# Side-chain substitutions in a minibinder against a cyanobacterial FMN reductase

The site on this NADPH-dependent FMN reductase from Cyanophyceae posed a problem of mixed chemistry. Hydrophobic side chains lay among charged groups and polar loops, so a binder had to cover the greasy patches without stranding the polar atoms beside them. The starting point was a 65-residue minibinder with two helices joined by a loop.

Target sequence: MADIVTICGSPSANSRSHFLLDYAKTYLEPQGFTCDAVSVLDVPPEDLIRANFSSPHLLNIHQLVDSARAVIVATPVYKATYTGALKTLLDLLPQYGFANKLMLPIATGGTLAHLLAIDCGMKPLFSVMGATHILRGVYVEDAQMPRKETGELTIDTTIEERLKVALDELAAVLQLRSPSQGTATT

Starting binder: MTPDEIQIIKIEAMIRFHREMLRNMDEEAIEYPGEVTQEFRDEKAFTALILALYEELLEEVKARQ

A model of the two together, with the target as the first chain:
């Protein structure tokens, strides 16, 4: 069971959202946190639309989210709205599936993309799902993550530093609430 | 309401969400043509697939009534 679960709102394997979540994992794991990744691609589409809770894929996602202390959600946004992929996946979680979890929203968008996607889209959704501790989040413009000719994604230094600040905030809150500080010594 | 009537309402809400998302994506592609990337195409294709599956499920549930 991991301390942190990541949820990718893009069904594209080489998306900016996937890159940012993998970056977060690589950044946090050396600090002693465990991370698991969740994607809508982990679930057969028929199981998604039928809400087949007998599916091993959905049961695994439920268990990973339930056991996590923090959830990092990254999604592309269109017209200040999170993706249909993210909506479909989150609708399969329990009604209050984010209760007692520390939330970090990350959104990606074009050069004129809507900064309000986090505050007016993602945060209200997390709140309806029971989250009460939602960090400020990080908005990333696609131009800040250019692709090399090979197709490999990169990240501009400015946005990388903002992402590190957000991840440091998440780590600091988790360490204040660390299970090892509240270990069962009785 | 019956369980099937409740299910129909939920499926219809998901259909509306995915139709609106496709409309939003089409409008954004017109306003920001540089954002029509492979990532955008993958997301649009997934949204369309899920919409089609919900539409099939709706017809299935209605046929049971």
């Amino acid at each position: 069971m991991a301390d942190i679960v990541t949820i990718c709102g893009s069904p594209s394997a080489n998306s900016r959202s996937h890159f940012l979540l993998d970056y977060a994992k690589t950044y946090l794991e050396p600090q002693g946190f465990t991370c698991d990744a969740v994607s809508v691609l982990d679930v057969p589409p028929e199981d998604l639309i039928r809400a087949n809770f007998s599916s091993p894929h959905l049961l695994n996602i439920h268990q990973l989210v339930d056991s996590a202390r923090a959830v990092i959600v990254a999604t592309p946004v269109y017209k200040a709205t999170y993706t249909g992929a993210l909506k479909t996946l989150l609708d399969l979680l329990p009604q209050y599936g984010f209760a007692n979890k520390l939330m970090l929203p990350i959104a990606t968008g074009g050069t004129l993309a809507h900064l309000l996607a986090i505050d007016c889209g993602m945060k209200p959704l997390f709140s309806v799902m029971g989250a009460t501790h939602i960090l400020r989040g990080v908005y990333v413009e696609d131009a800040q993550m250019p692709r090399k000719e090979t197709g490999e994604l990169t990240i501009d230094t400015t946005i990388e530093e903002r992402l590190k600040v957000a991840l440091d905030e998440l780590a600091a809150v988790l360490q204040l609430r660390s299970p090892s500080q509240g270990t069962a010594t009785t | 309401m019956t369980p099937d009537e409740i299910q129909i309402i939920k499926i219809e809400a998901m259909i509306r969400f995915h139709r609106e998302m496709l409309r939003n994506m089409d409008e954004e592609a017109i306003e920001y043509p540089g954002e029509v990337t492979q990532e955008f195409r993958d997301e649009k294709a997934f949204t369309a697939l899920i919409l089609a599956l919900y539409e099939e499920l709706l017809e299935e549930v209605k046929a049971r009534q």

Every structure and outcome here was computed, and none was confirmed by experiment. In each round, a script made substitutions in the parent, meaning the best design up to that point.

## Round 1: E31W and E35T

E31W with E35T was likely a large setback. In the parent, E31 formed a salt bridge with target K79, and E35 lay against target G110. The variant could not be placed reliably on the target. Losing the charge pair was a plausible cause, though the substitutions were not tested separately.

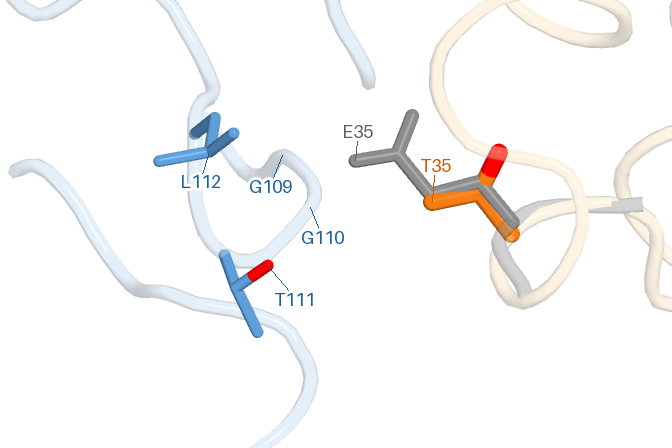
E35T near target G110 and T111, laid onto the parent's pose, with the old side chain gray, the new one orange and target residues blue. Here and below, any dashes link polar atoms that lie close in one sampled model; a bond that most other predictions lack is treated as absent in the text.

## Round 2: E43N and F46Y

Following E43N and F46Y, the binder was predicted to bind far less tightly. E43 had rested against target P11, Y78 and T83, and F46 against target P11, V40 and A85. No convincing complex emerged. Asparagine may have been too short, or the tyrosine hydroxyl may have lacked a partner in that nonpolar patch.

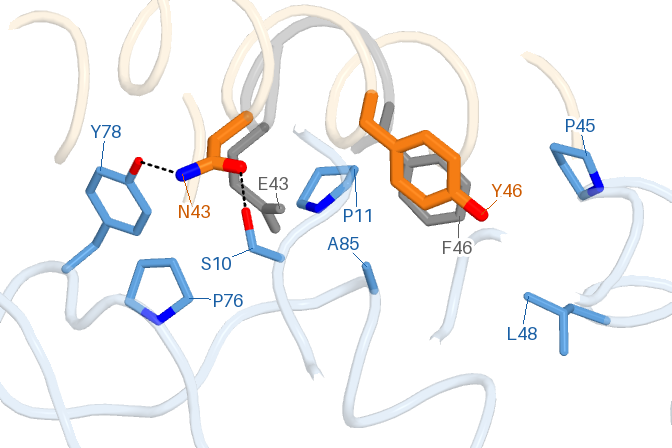
E43N and F46Y with target P11, Y78 and A85.

## Round 3: K10R and N24A

The K10R, N24A variant outperformed the parent in the prediction and replaced it. K10 had made no consistent contact, whereas R10 formed a salt bridge with target D91 and a hydrogen bond to the backbone of target I49. A24 touched target K79 as asparagine had, and binder E28 gained a hydrogen bond to target H114. Arginine's broad guanidinium can engage several acceptors at once, which suggested an explanation, but alanine's preference for helices could also have contributed.

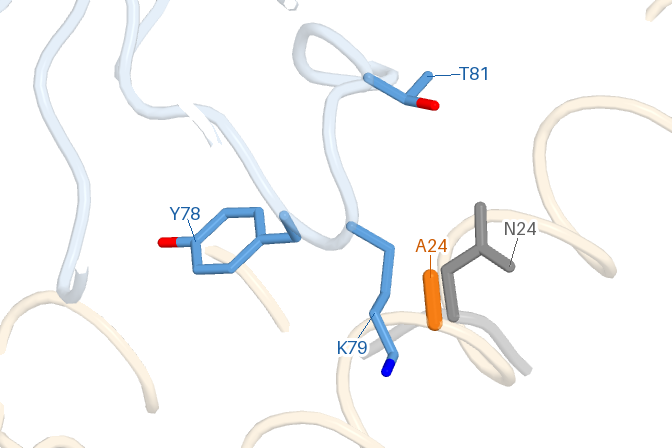
N24A beside target Y78, K79 and T81.

## Round 4: L53A

L53A probably left the binder holding the target far more weakly. Leucine had covered target P45 and I49, and without it the binding mode became uncertain. Because this substitution came alone, it pointed to a need for enough hydrophobic reach to meet that target helix.

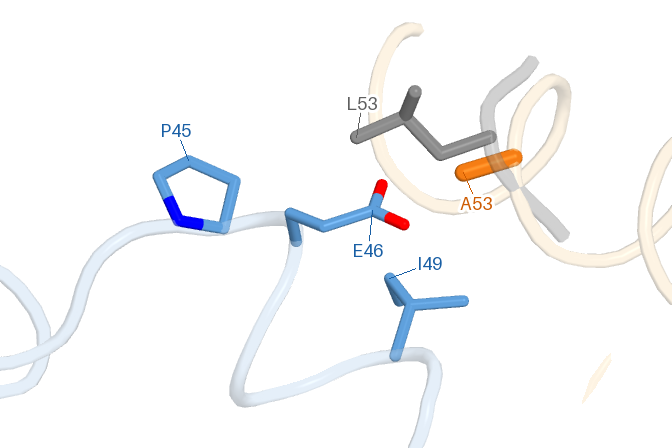
L53A opposite target P45, E46 and I49.

## Round 5: R10Q, A24E and F46W

Together, R10Q, A24E and F46W were a large predicted step backward, with no dependable pose. Glutamine could not reproduce the salt bridge from R10 to target D91, and tryptophan may have crowded the patch around target P11 and V40. Any attraction between E24 and target K79 was apparently not enough to compensate.

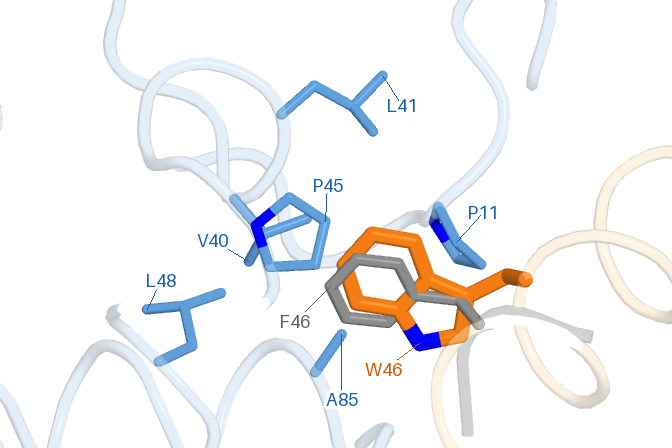
F46W among target P11, V40, L41 and A85.

## Round 6: E35Q

After E35Q, the binder was expected to bind about as tightly as the parent, which was retained. E35 had touched target G110 while sitting near the like charge of target D142, and Q35 only grazed those residues. Relief of the repulsion may have offset the looser contact, or neither mattered much.

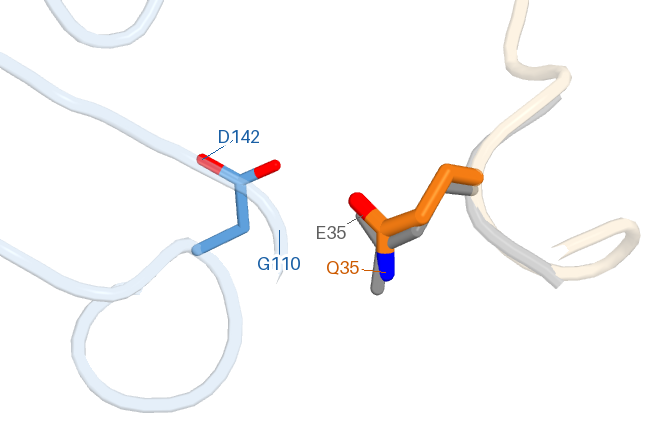
E35Q with target G110 and D142.

## Round 7: H18E

The H18E variant fared far worse than the parent in the calculation. H18 had lain against target G84, hydrogen bonding to its backbone and to target T88. With glutamate, the binder found no credible placement. A carboxylate cannot donate hydrogen bonds as histidine can, and burying its charge here was probably costly.

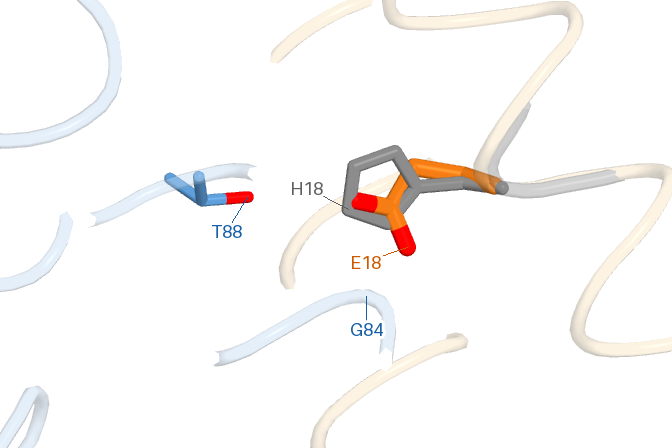
H18E near target G84 and T88, laid onto the parent's pose.

## Round 8: E43W and Y54W

E43W with Y54W probably weakened binding greatly. E43 had hydrogen bonded to target S10 and Y78 while fitting against target P11 and P76, and Y54 had leaned on target I49. The variant's pose was unreliable. A bulky indole in the polar niche of E43 seemed a likely problem, although W54 could have shared the blame.

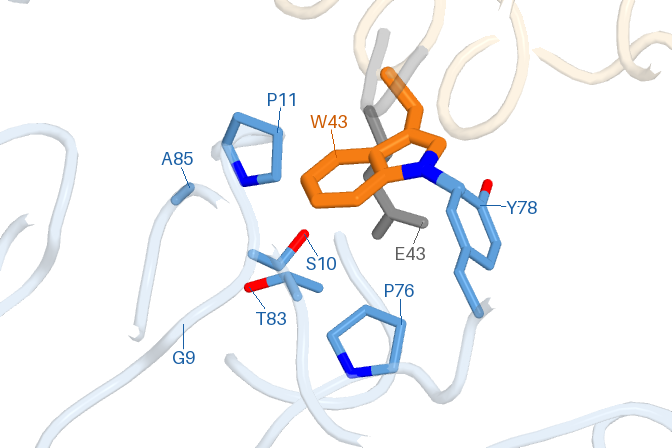
E43W among target S10, P11, P76 and Y78.

## Round 9: Y32M

Y32M was likely an improvement, and it was carried forward. In the binder's loop, tyrosine had contacted target T111, while methionine reached both T111 and G110. Binder E35 also came to rest against target D142. A flexible side chain presumably followed this target loop more closely than a rigid ring could.

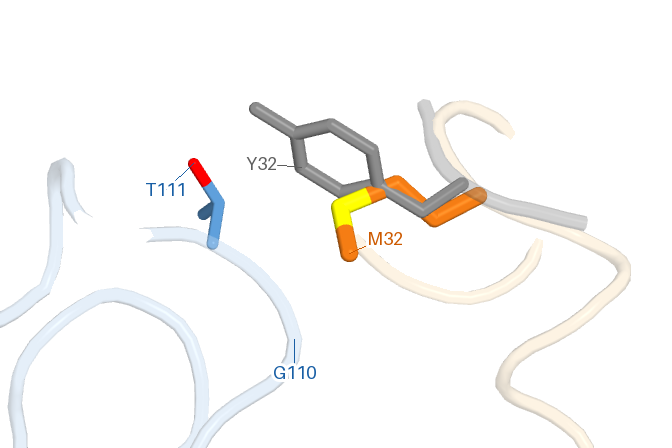
Y32M beside target G110 and T111.

## Round 10: D42E, Y54F and L57Y

With D42E, Y54F and L57Y, the binder was predicted to bind more tightly, and it became the parent. Each position kept its partners: E42 hydrogen bonded to target S12, F54 met target I49, and Y57 lay over target I49 and R50.

The contacts changed elsewhere. Binder Q7 gained a hydrogen bond to the backbone of target R50, and binder R10 added one to the backbone of target L48 and touched target A51. Binder L49 and L53 lost contact with target P45. The helices may have settled a little differently, but no single substitution could be credited.

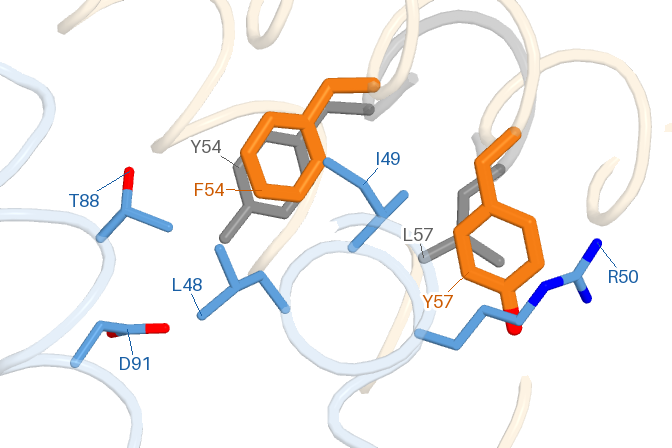
Y54F and L57Y with target L48, I49, R50 and T88.

## Round 11: R10L, F17Q and E39W

As modelled, the R10L, F17Q, E39W variant performed far below the parent and had no trustworthy pose. Leucine could not make R10's polar bonds, and glutamine removed the ring that had covered target T81, Y82, G84 and K87. Tryptophan took away the charge that had paired E39 with target R16 and R147. Any of these losses might have sufficed.

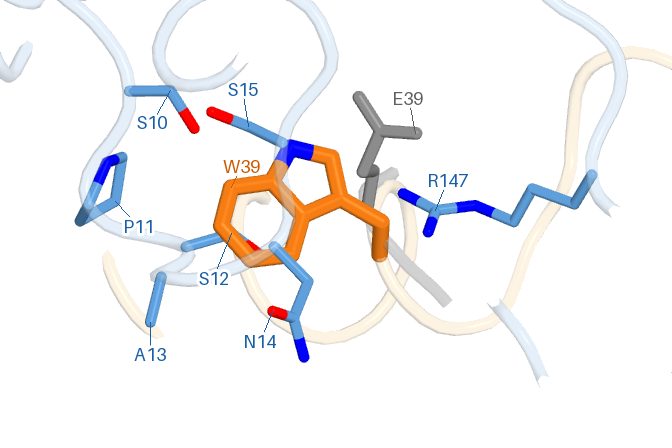
E39W near target S12, S15 and R147, laid onto the parent's pose.

## Round 12: M14S, E28D and E42V

M14S, E28D and E42V probably left binding much weaker, and the complex was poorly defined. M14 had stretched across target K87, T88 and D91, E28 had reached the backbone of target K79, and E42 had hydrogen bonded to target S12. Every replacement was shorter, and valine had no polar group to offer, so several contacts may have failed together.

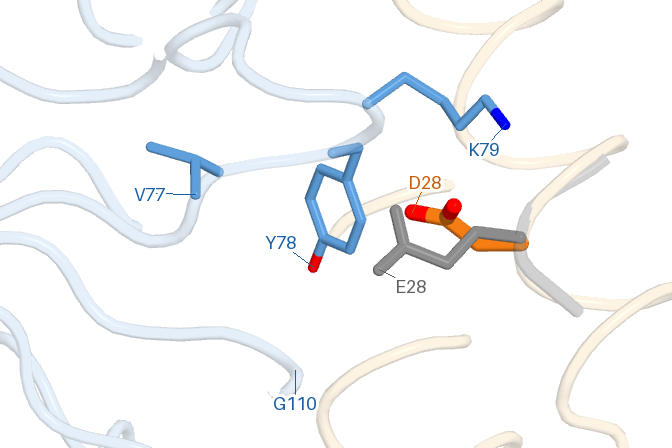
E28D near target Y78 and K79, laid onto the parent's pose.

## Round 13: L53V and Y57N

L53V with Y57N was likely a severe setback. Both original residues had covered target I49, with Y57 also lying against target R50. The variant could not be positioned with confidence. As with L53A, smaller side chains may have left I49 exposed, and both replacements were also poorer helix formers.

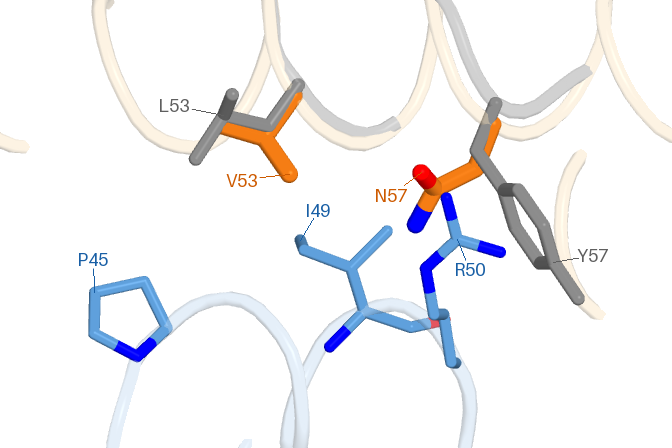
L53V and Y57N near target P45, I49 and R50, laid onto the parent's pose.

## Round 14: M21R, E31D and M32D

Following M21R, E31D and M32D, predicted binding fell sharply, and no clear pose remained. Arginine put a charge where M21 had nestled among target Y78, T81 and T83. The aspartates shortened the acid paired with target K79 and replaced the methionine against target G110. Each was a plausible liability, but their effects could not be separated.

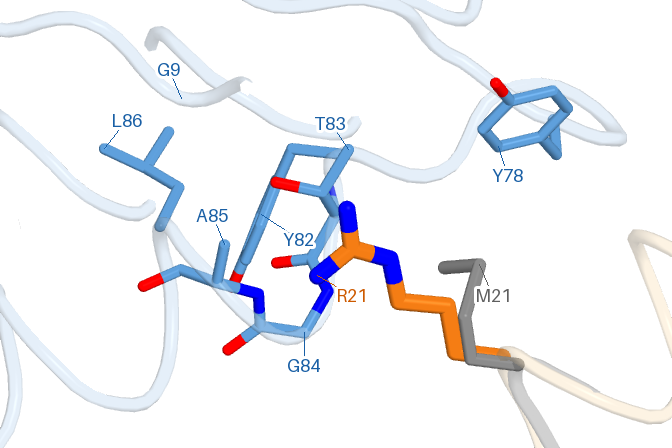
M21R near target Y78, Y82 and T83, laid onto the parent's pose.

## Round 15: F17W and E39D

The F17W, E39D variant did far worse than the parent in the prediction. W17 kept target T81, Y82 and K87 but lost G84. D39 retained the salt bridge to target R147 and gained a hydrogen bond to target S12, yet gave up target S15 and R16. Binder E42 and E43 also lost their packing against target S12 and Y78, respectively. Aspartate was perhaps too short to bridge the arginines, and the larger ring may have fitted less closely.

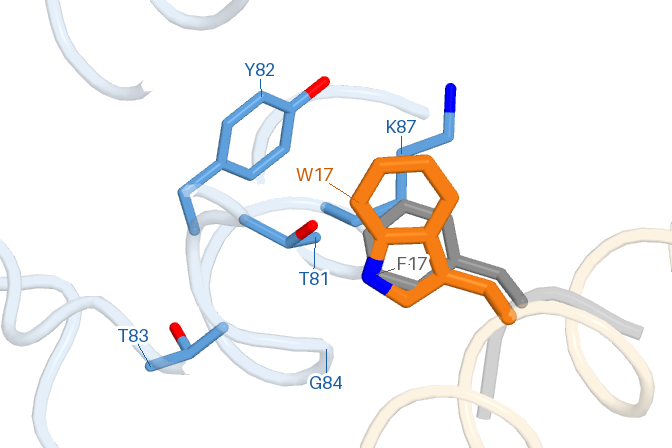
F17W among target T81, Y82, G84 and K87.

## Round 16: T47E

T47E probably tightened binding, and it was kept. Threonine had no steady partner, whereas glutamate lay against target G84 and hydrogen bonded to the backbone of target G84 and A85. Those residues began a helix, where free amide groups and the helix dipole typically favor a carboxylate. This apparently outweighed the loss of binder H18's hydrogen bond to target G84 and binder E43's packing against target Y78.

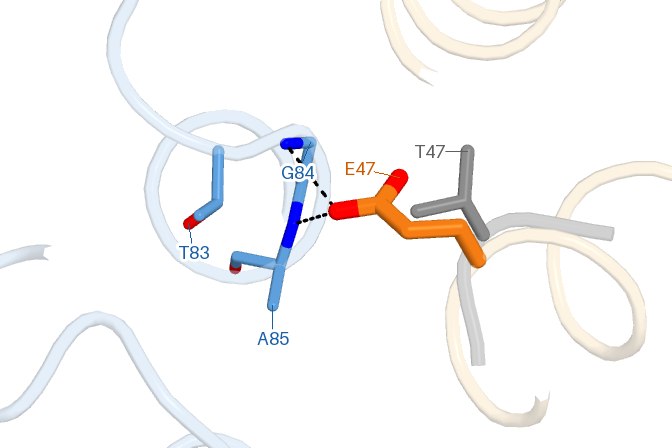
T47E beside target T83, G84 and A85.

## The design with K10R, N24A, Y32M, D42E, T47E, Y54F and L57Y

The round 16 design was the best overall. It was predicted to be far better than the start, with a confidently modelled interface.

Final binder: MTPDEIQIIRIEAMIRFHREMLRAMDEEAIEMPGEVTQEFREEKAFEALILALFEEYLEEVKARQ

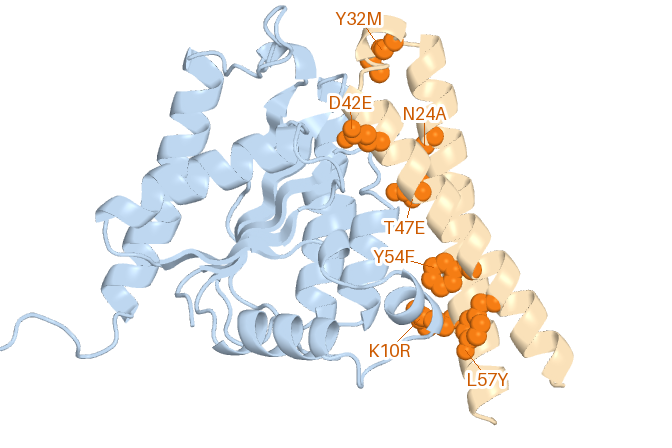
The final complex, with the target pale blue, the binder pale orange and side chains that differ from the start as orange spheres.

## What this target wanted from a binder

The predictions favored hydrophobic cover over the target's nonpolar patches: binder M14, F17 and M21 along target Y78 to D91, F46 by target P11 and V40, and L53, F54 and Y57 around target I49. In the binder's loop, methionine at 32 was preferred to tyrosine, while position 35 accepted glutamate or glutamine.

Around those patches, they favored polar side chains with enough reach. Binder R10 engaged target D91 and nearby backbone, H18 bonded to target T88, and E47 met the start of the target helix at G84. Binder E28 and E31 held target K79, E39 paired with target R16 and R147, and E42 and E43 bonded to target S12 and S10.

The evidence was cleanest at positions 18, 32, 35, 47 and 53, which were each changed alone, and the clearest things to avoid were glutamate at 18 and alanine at 53. Less directly, the combined substitutions argued against shortening the interfacial glutamates, removing the charge at 10, or introducing tryptophan where a smaller residue already fitted.